Side-chain replacements in a minibinder against a Lachnospiraceae nuclease-domain protein

The target was a Phage-Barnase-EndoU-ColicinE5/D-RelE like nuclease 4 domain-containing protein from Lachnospiraceae, possibly a single domain of it: MCKGTKDLSAILDIYENELCGRVFKYKLNGKIDVEIVFYRENLCHLLGLQHIYGKNKKYLGINGYNKIKNGQLKRNNLKKHNKAEYNRIEIKLDHFDGILDMLKSGEFIKFYQYRTKPLSMIVADFIIYHDKSEYILHLFLRRERSGRNQYSPVSFIVKSNNDRSRNQYIAGQEYKKVTSFEIIELDN

The starting binder had 63 residues: GLEDMTIPELHDLKEETRDEDLRALALMAYGAAHLRKSGMSDAEVEAEIDEARRNAREDGNYF

Backbone model:
């Protein structure tokens, strides 16, 4: 573990301070609009807690969010509950603080699931990714039915250099150039 | 079943359903249909589906 391994409450603070209350607006290839909004109920899924707790709603969505905020849910709880799954999601926890930089500096692709090797189990329209030489961070985006340009963050994936499937999601996909980027603060 | 659905039908199903289990099945069928269209044998497609299931935890969609 690197120095200062963050517990879930510190990760939640990052989420609240860096991602919530904002609209991340992109124009791709001068013509495609993408707006990303992070809601409190998105956090637990982005951390992969569904892999720990399955469909137990007490630890997912807004309920899981509130348990983290109140100090009732910590990394050790995840580890004790399901050590194998904790080991698989640990990399997401360790790299969560890289998401804002990825939103500012990352690259977009139009995501075609059938081009992935291994085949992806994620339904998404775009990926924004950030290749950090030792890791690739990926945020999967799916268009919301209620909004024309609104996309939900549906998965956060980190691949390391040691992973034989490091390029699983980005190889062979259709690059989209970010031609404008803007962060809009939402009123409280 | 899903084996009988066209690629556009599978595309719409995976996008429209609110049932996470059905969405996962539709996505797998969608991927399989595309792989067969590209010339993969049935055995190769089954191997790809098996590998996809093994990697599903990293994709965030598998339970």
């Amino acid at each position: 573990m690197c120095k200062g391994t963050k517990d879930l409450s510190a990760i939640l603070d990052i989420y609240e301070n860096e991602l919530c209350g904002r609209v991340f607006k992109y124009k791709l290839n001068g013509k495609i609009d993408v707006e990303i909004v992070f809601y409190r109920e998105n956090l637990c899924h982005l951390l992969g807690l569904q892999h720990i707790y399955g469909k137990n709603k007490k630890y997912l969505g807004i309920n899981g969010y509130n348990k983290i905020k109140n100090g009732q849910l910590k990394r050790n709880n995840l580890k004790k509950h399901n050590k194998a799954e904790y080991n698989r999601i640990e990399i997401k926890l360790d790299h969560f603080d890289g998401i804002l930089d990825m939103l500012k500096s990352g690259e977009f692709i139009k995501f075609y699931q059938y081009r992935t090797k291994p085949l992806s189990m994620i339904v998404a329209d775009f990926i924004i990714y950030h290749d950090k030489s030792e890791y690739i961070l990926h945020l999967f985006l799916r268009r919301e039915r209620s909004g024309r340009n609104q996309y939900s963050p549906v998965s956060f994936i980190v691949k390391s250099n040691n992973d034989r499937s490091r390029n699983q999601y980005i190889a062979g996909q259709e690059y989209k150039k970010v031609t404008s980027f803007e962060i809009i603060e939402l009123d409280n | 079943g899903l084996e009988d659905m066209t690629i556009p039908e599978l595309h719409d199903l995976k996008e429209e359903t609110r049932d996470e289990d059905l969405r996962a099945l539709a996505l797998m069928a969608y991927g399989a249909a595309h792989l067969r269209k590209s010339g993969m044998s049935d055995a190769e497609v089954e191997a790809e589906i098996d590998e996809a299931r093994r990697n599903a935890r990293e994709d965030g969609n598998y339970f």

The site centred on target loop K117–A124, whose P118, L119, M121 and V123 offered a nonpolar surface. Binder helix 2 lay against this loop and target Q113 and Y114, and helix 3 covered P118, L119 and M121. Target H51, K55, D125, R142 and R145 formed a polar rim. All structures and outcomes here were computed, and none was measured at the bench. Each mutant was made from, and compared with, the current lead, initially the starting binder.

1. F63L ranked about level with the starting binder and was not kept. The C-terminal phenylalanine had only grazed target Q50 and H51, and the leucine formed a backbone hydrogen bond to Q50. Such a bond needs no particular side chain, and the ring appeared to contribute little at this stage.

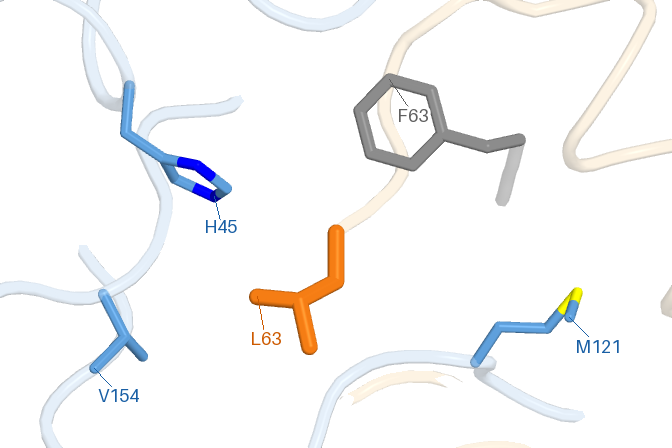
F63L near target H45, M121 and V154, with the old binder laid onto the new pose, the old side chain gray, the new one orange and target residues blue. Only one of the repeated predictions is pictured each time, with dashes for its possible hydrogen bonds; only those that persist from model to model count as bonds in the text.

2. L35V came out far behind in the prediction and was discarded. L35, in helix 2, had packed against target L119, whereas the mutant could not be placed reliably on the target. Valine is shorter and less favorable in helices, so it may have failed to reach L119 or unsettled the helix.

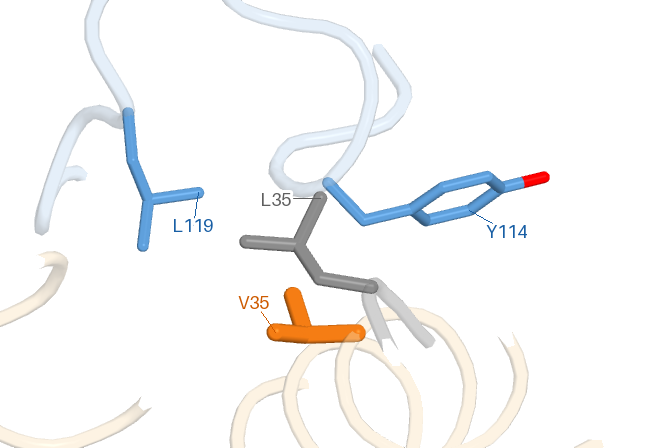
L35V with target Y114 and L119.

3. A24V+N61D outperformed the starting binder in silico and became the current lead. Neither original residue had made a stable contact. V24, in helix 2, now rested on target M121. D61, in the C-terminal loop, lay against target I122 and I157 and hydrogen-bonded to S155 and, through backbone, to H51. Binder T17 also gained a backbone hydrogen bond to target R145 and binder E20 a salt bridge to target R142, although binder R23 approached the like-charged R145. Either replacement could have produced the gain.

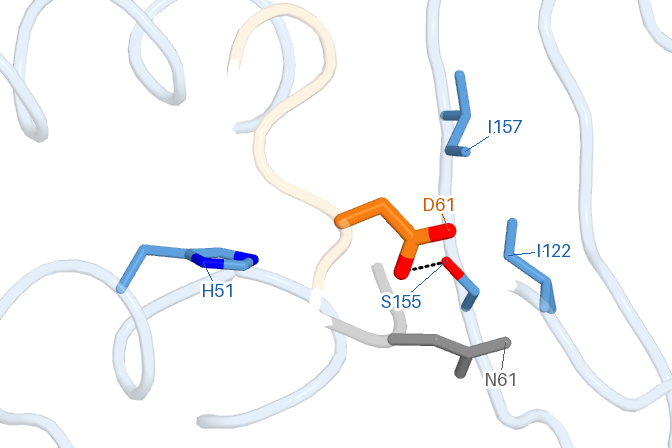
N61D with target H51, I122, S155 and I157, the old binder laid onto the new pose.

4. G1S+E15F ranked better than the current lead and replaced it. Position 1 stayed clear of the target. In helix 1, E15 had sat near the like-charged target D125, whereas F15 packed across target V123, A124, D125 and R142. Binder K14 also reached V123, while binder G60 and D61 lost contacts with target H51 and I157, respectively. Exchanging a repelled carboxylate for a broad nonpolar ring was the likely benefit, though it was not tested alone.

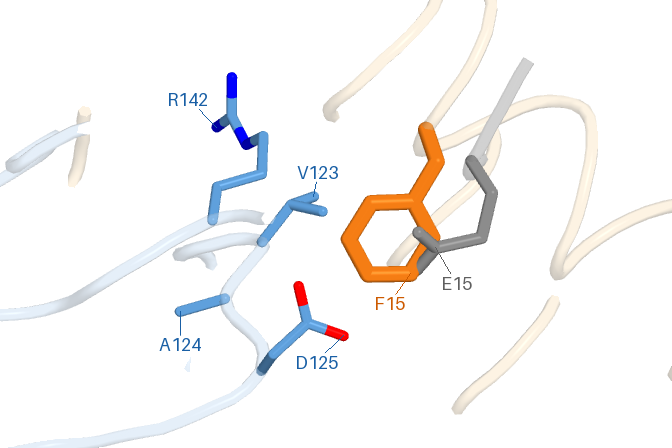
E15F with target V123, A124, D125 and R142.

5. With K14M+V24A the ranking was essentially unchanged, and the current lead stood. M14, in helix 1, leaned on target V123 as the lysine had. The return to alanine at position 24 removed a light contact with target M121. Either both replacements were neutral or their effects cancelled.

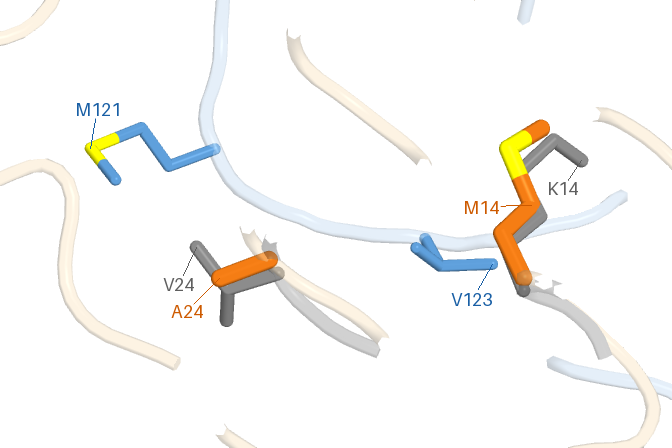
K14M+V24A with target M121 and V123.

6. K14M alone came out ahead in the prediction and was carried forward. Its partner was still target V123, so the contacts did not explain the gain, but an uncharged methionine plausibly suited that nonpolar neighbor better than lysine. Comparison with mutant 5 suggested that V24A had offset the benefit, making V24 useful despite its light contact.

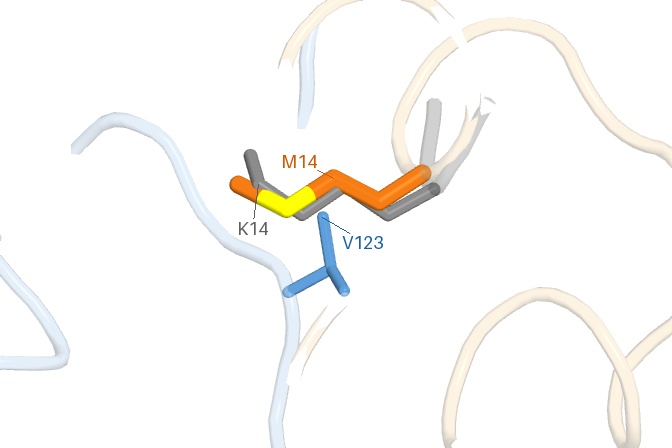
K14M with target V123.

7. V24T+L27V performed much like the current lead in silico and was set aside. T24, similar in shape to valine, sat more fully on target M121. In helix 2, L27 had touched target Q113, M121, I122 and V123, and the smaller valine kept all but I122. Binder F15 lost target R143, and binder M28 lost target L119. The site apparently tolerated a smaller aliphatic residue at position 27, at least alongside T24.

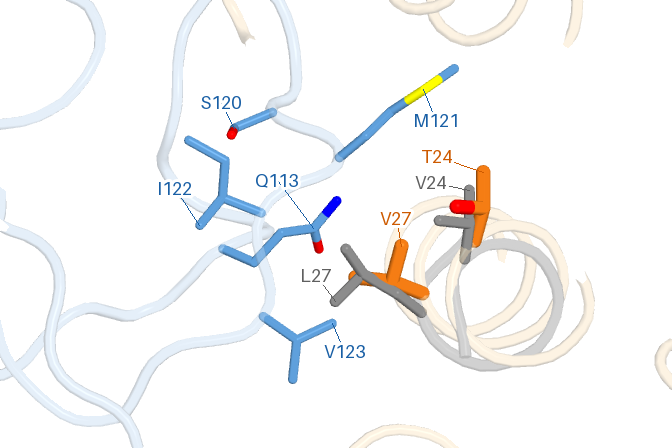
V24T+L27V with target Q113, S120, M121, I122 and V123.

8. R23K ranked neither better nor worse to any clear degree and was not adopted. In helix 2, R23 had lain against target V123 and R142, despite sharing the latter's charge. The lysine kept only R142, and binder E20 regained a salt bridge to that residue. Either long, basic side chain seemed adequate.

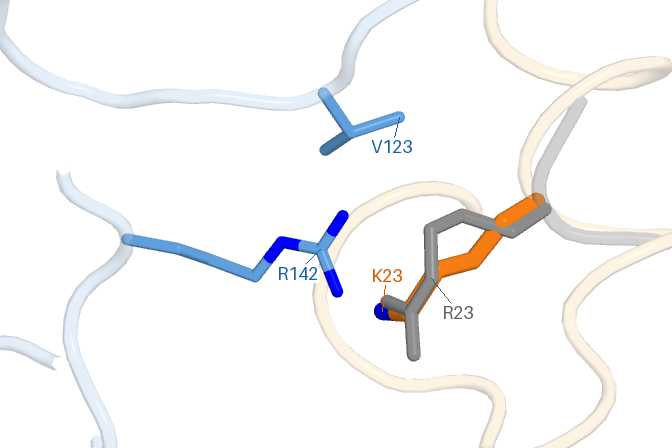
R23K with target V123 and R142.

9. The reversion D61N came out roughly even in the prediction, so D61 stayed. By now the aspartate was resting against and hydrogen-bonding to target S120 and Y169, and bonding to the M121 backbone. The asparagine simply packed on M121. Those hydrogen bonds therefore seemed dispensable, hinting that A24V had mattered more in mutant 3, although the background had since changed.

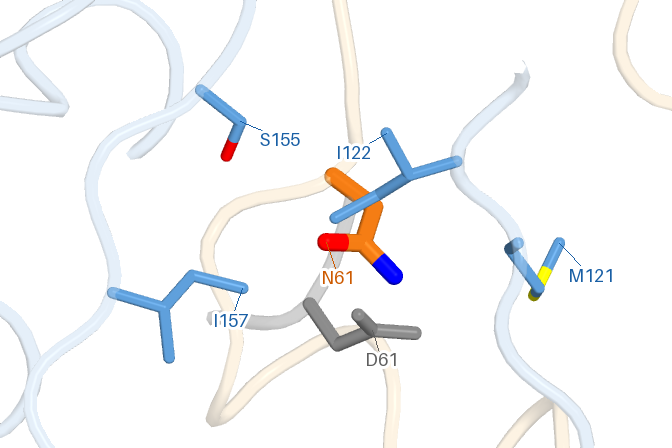
D61N with target M121, I122, S155 and I157, the old binder laid onto the new pose.

10. D21E left the ranking about where it was and was not retained. Both acids, in helix 2, formed a salt bridge with target K55. The flexible lysine presumably accommodated the extra methylene.

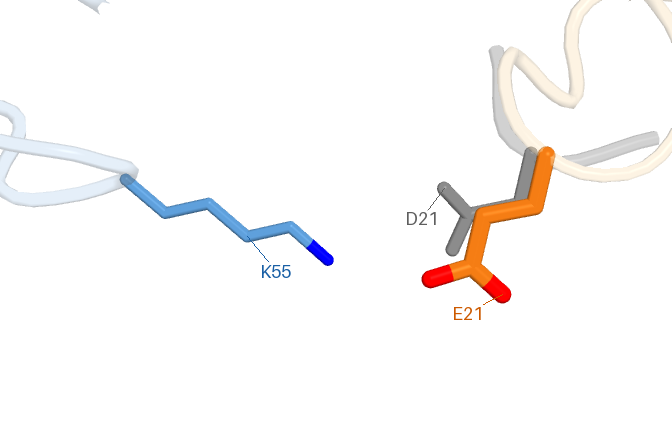
D21E with target K55.

11. L27F+R53I underperformed by a wide margin in silico and was rejected. F27 kept target Q113 and V123 but lost M121 and I122. In helix 3, I53 touched target M121 as the arginine had, while binder Y62 no longer packed against target H51. A rigid ring may have fitted poorly in the leucine's place, but isoleucine could also have disturbed helix 3.

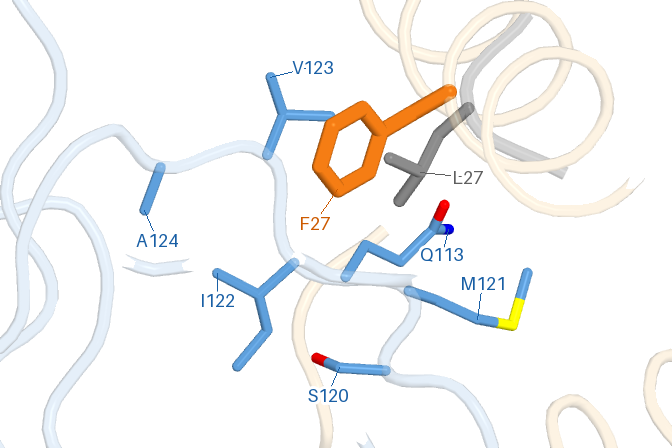
L27F with target Q113, S120, M121, I122, V123 and A124.

12. D21K+Y30E ranked far worse, and the current lead was retained. D21 had paired with target K55, and Y30, in helix 2, had packed against target Y114. The mutant gave no trustworthy bound structure. Placing lysine opposite lysine and swapping an aromatic contact for a carboxylate were both plausible causes, and their effects could not be separated.

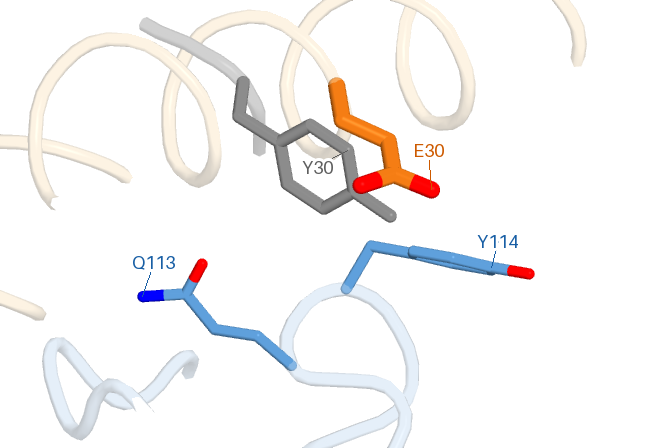
Y30E with target Q113 and Y114.

13. D61N+Y62W roughly tied with the current lead in the prediction and was not kept. N61 gave up the aspartate's hydrogen bonds and only brushed target I122 and Y169. Next to it in the loop, W62 packed against target H51 but lacked the tyrosine's hydrogen bond to it. As in mutant 9, the polar contacts of this tail appeared to count for little.

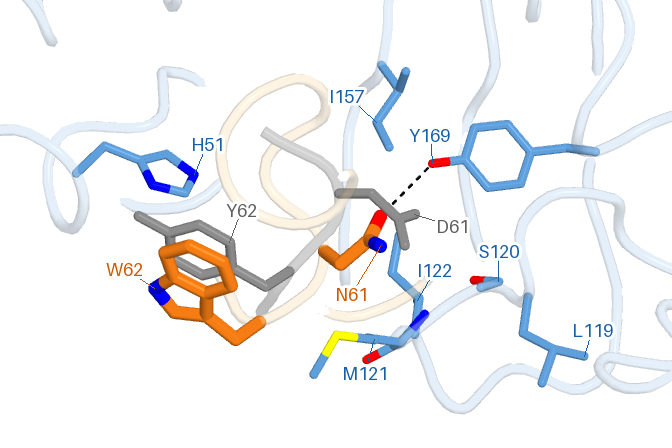
D61N+Y62W with target H51, L119, S120, M121, I122, I157 and Y169.

14. L27H+E51L came out well behind in the prediction and was dropped. H27 kept target Q113, M121 and V123, lost I122 and hydrogen-bonded to the S120 backbone. Binder L51, in helix 3, touched target P118 as the glutamate had. Binder M28 and L35 both lost target L119, and binder F15 lost target R143. Because V27 had also lacked I122 without penalty, a ring ill-suited to the site was a likelier cause than that loss, though E51L could have contributed.

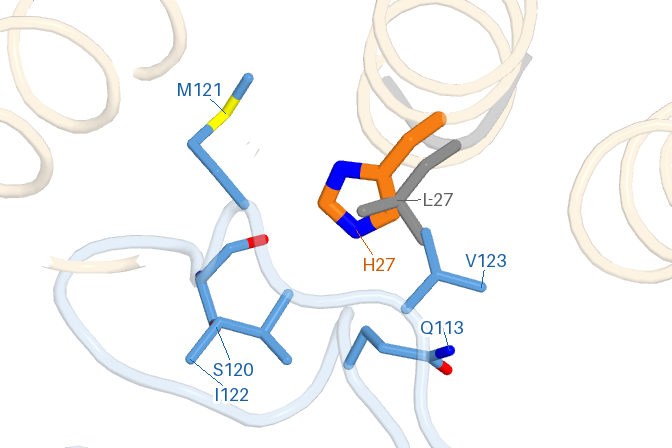
L27H with target Q113, S120, M121, I122 and V123.

15. R18W+R23D underperformed heavily in silico and was not carried forward. Binder R18, in the loop before helix 2, had been near target R145, and R23 had rested on target V123 and R142. Neither new residue held a lasting contact, so removing the like-charge pairs brought no net benefit. Since lysine had been tolerated at position 23, aspartate may have been too short or too unfavorable in the helix, but the tryptophan could equally have been responsible.

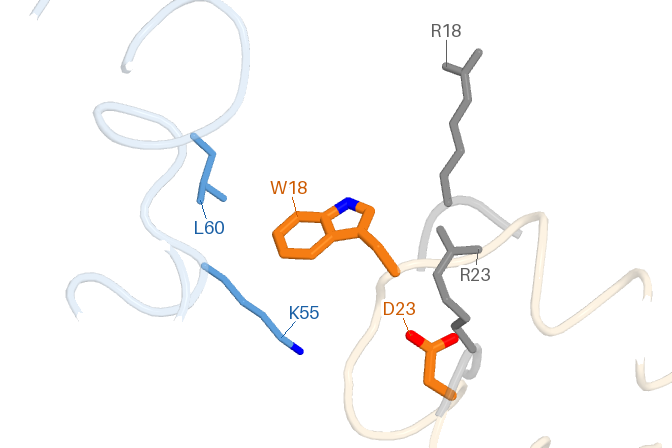
R18W+R23D with target K55 and L60, the old binder laid onto the new pose.

The best design was mutant 6, which carried G1S+K14M+E15F+A24V+N61D. It ranked far better than the starting binder, and its interface was predicted with confidence.

Its sequence was: SLEDMTIPELHDLMFETRDEDLRVLALMAYGAAHLRKSGMSDAEVEAEIDEARRNAREDGDYF

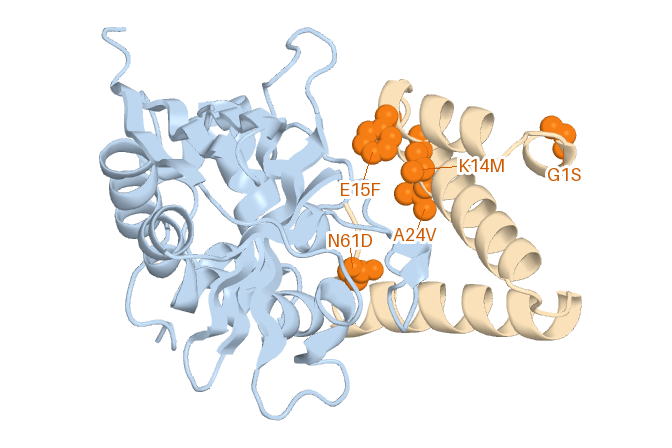
The final complex, with the target pale blue, the binder pale orange and side chains that differ from the start as orange spheres.

The predictions favored nonpolar coverage of the target loop from L119 to A124. On the binder, this meant leucine at 35 against target L119, an aliphatic residue at 27 beside target M121 and V123, a valine-sized residue at 24, methionine at 14 and probably phenylalanine at 15. At the rim, they were consistent with keeping an acid at 21 for target K55, tyrosine at 30 for target Y114 and a long basic residue at 23. The tail at 61–63 tolerated the conservative replacements tried. The clearest change to avoid was shortening L35 to valine. Rings at 27, charge reversal at 21 or 23 and glutamate at 30 were also suspect, as were R18W, E51L and R53I, but each was tested only alongside another replacement.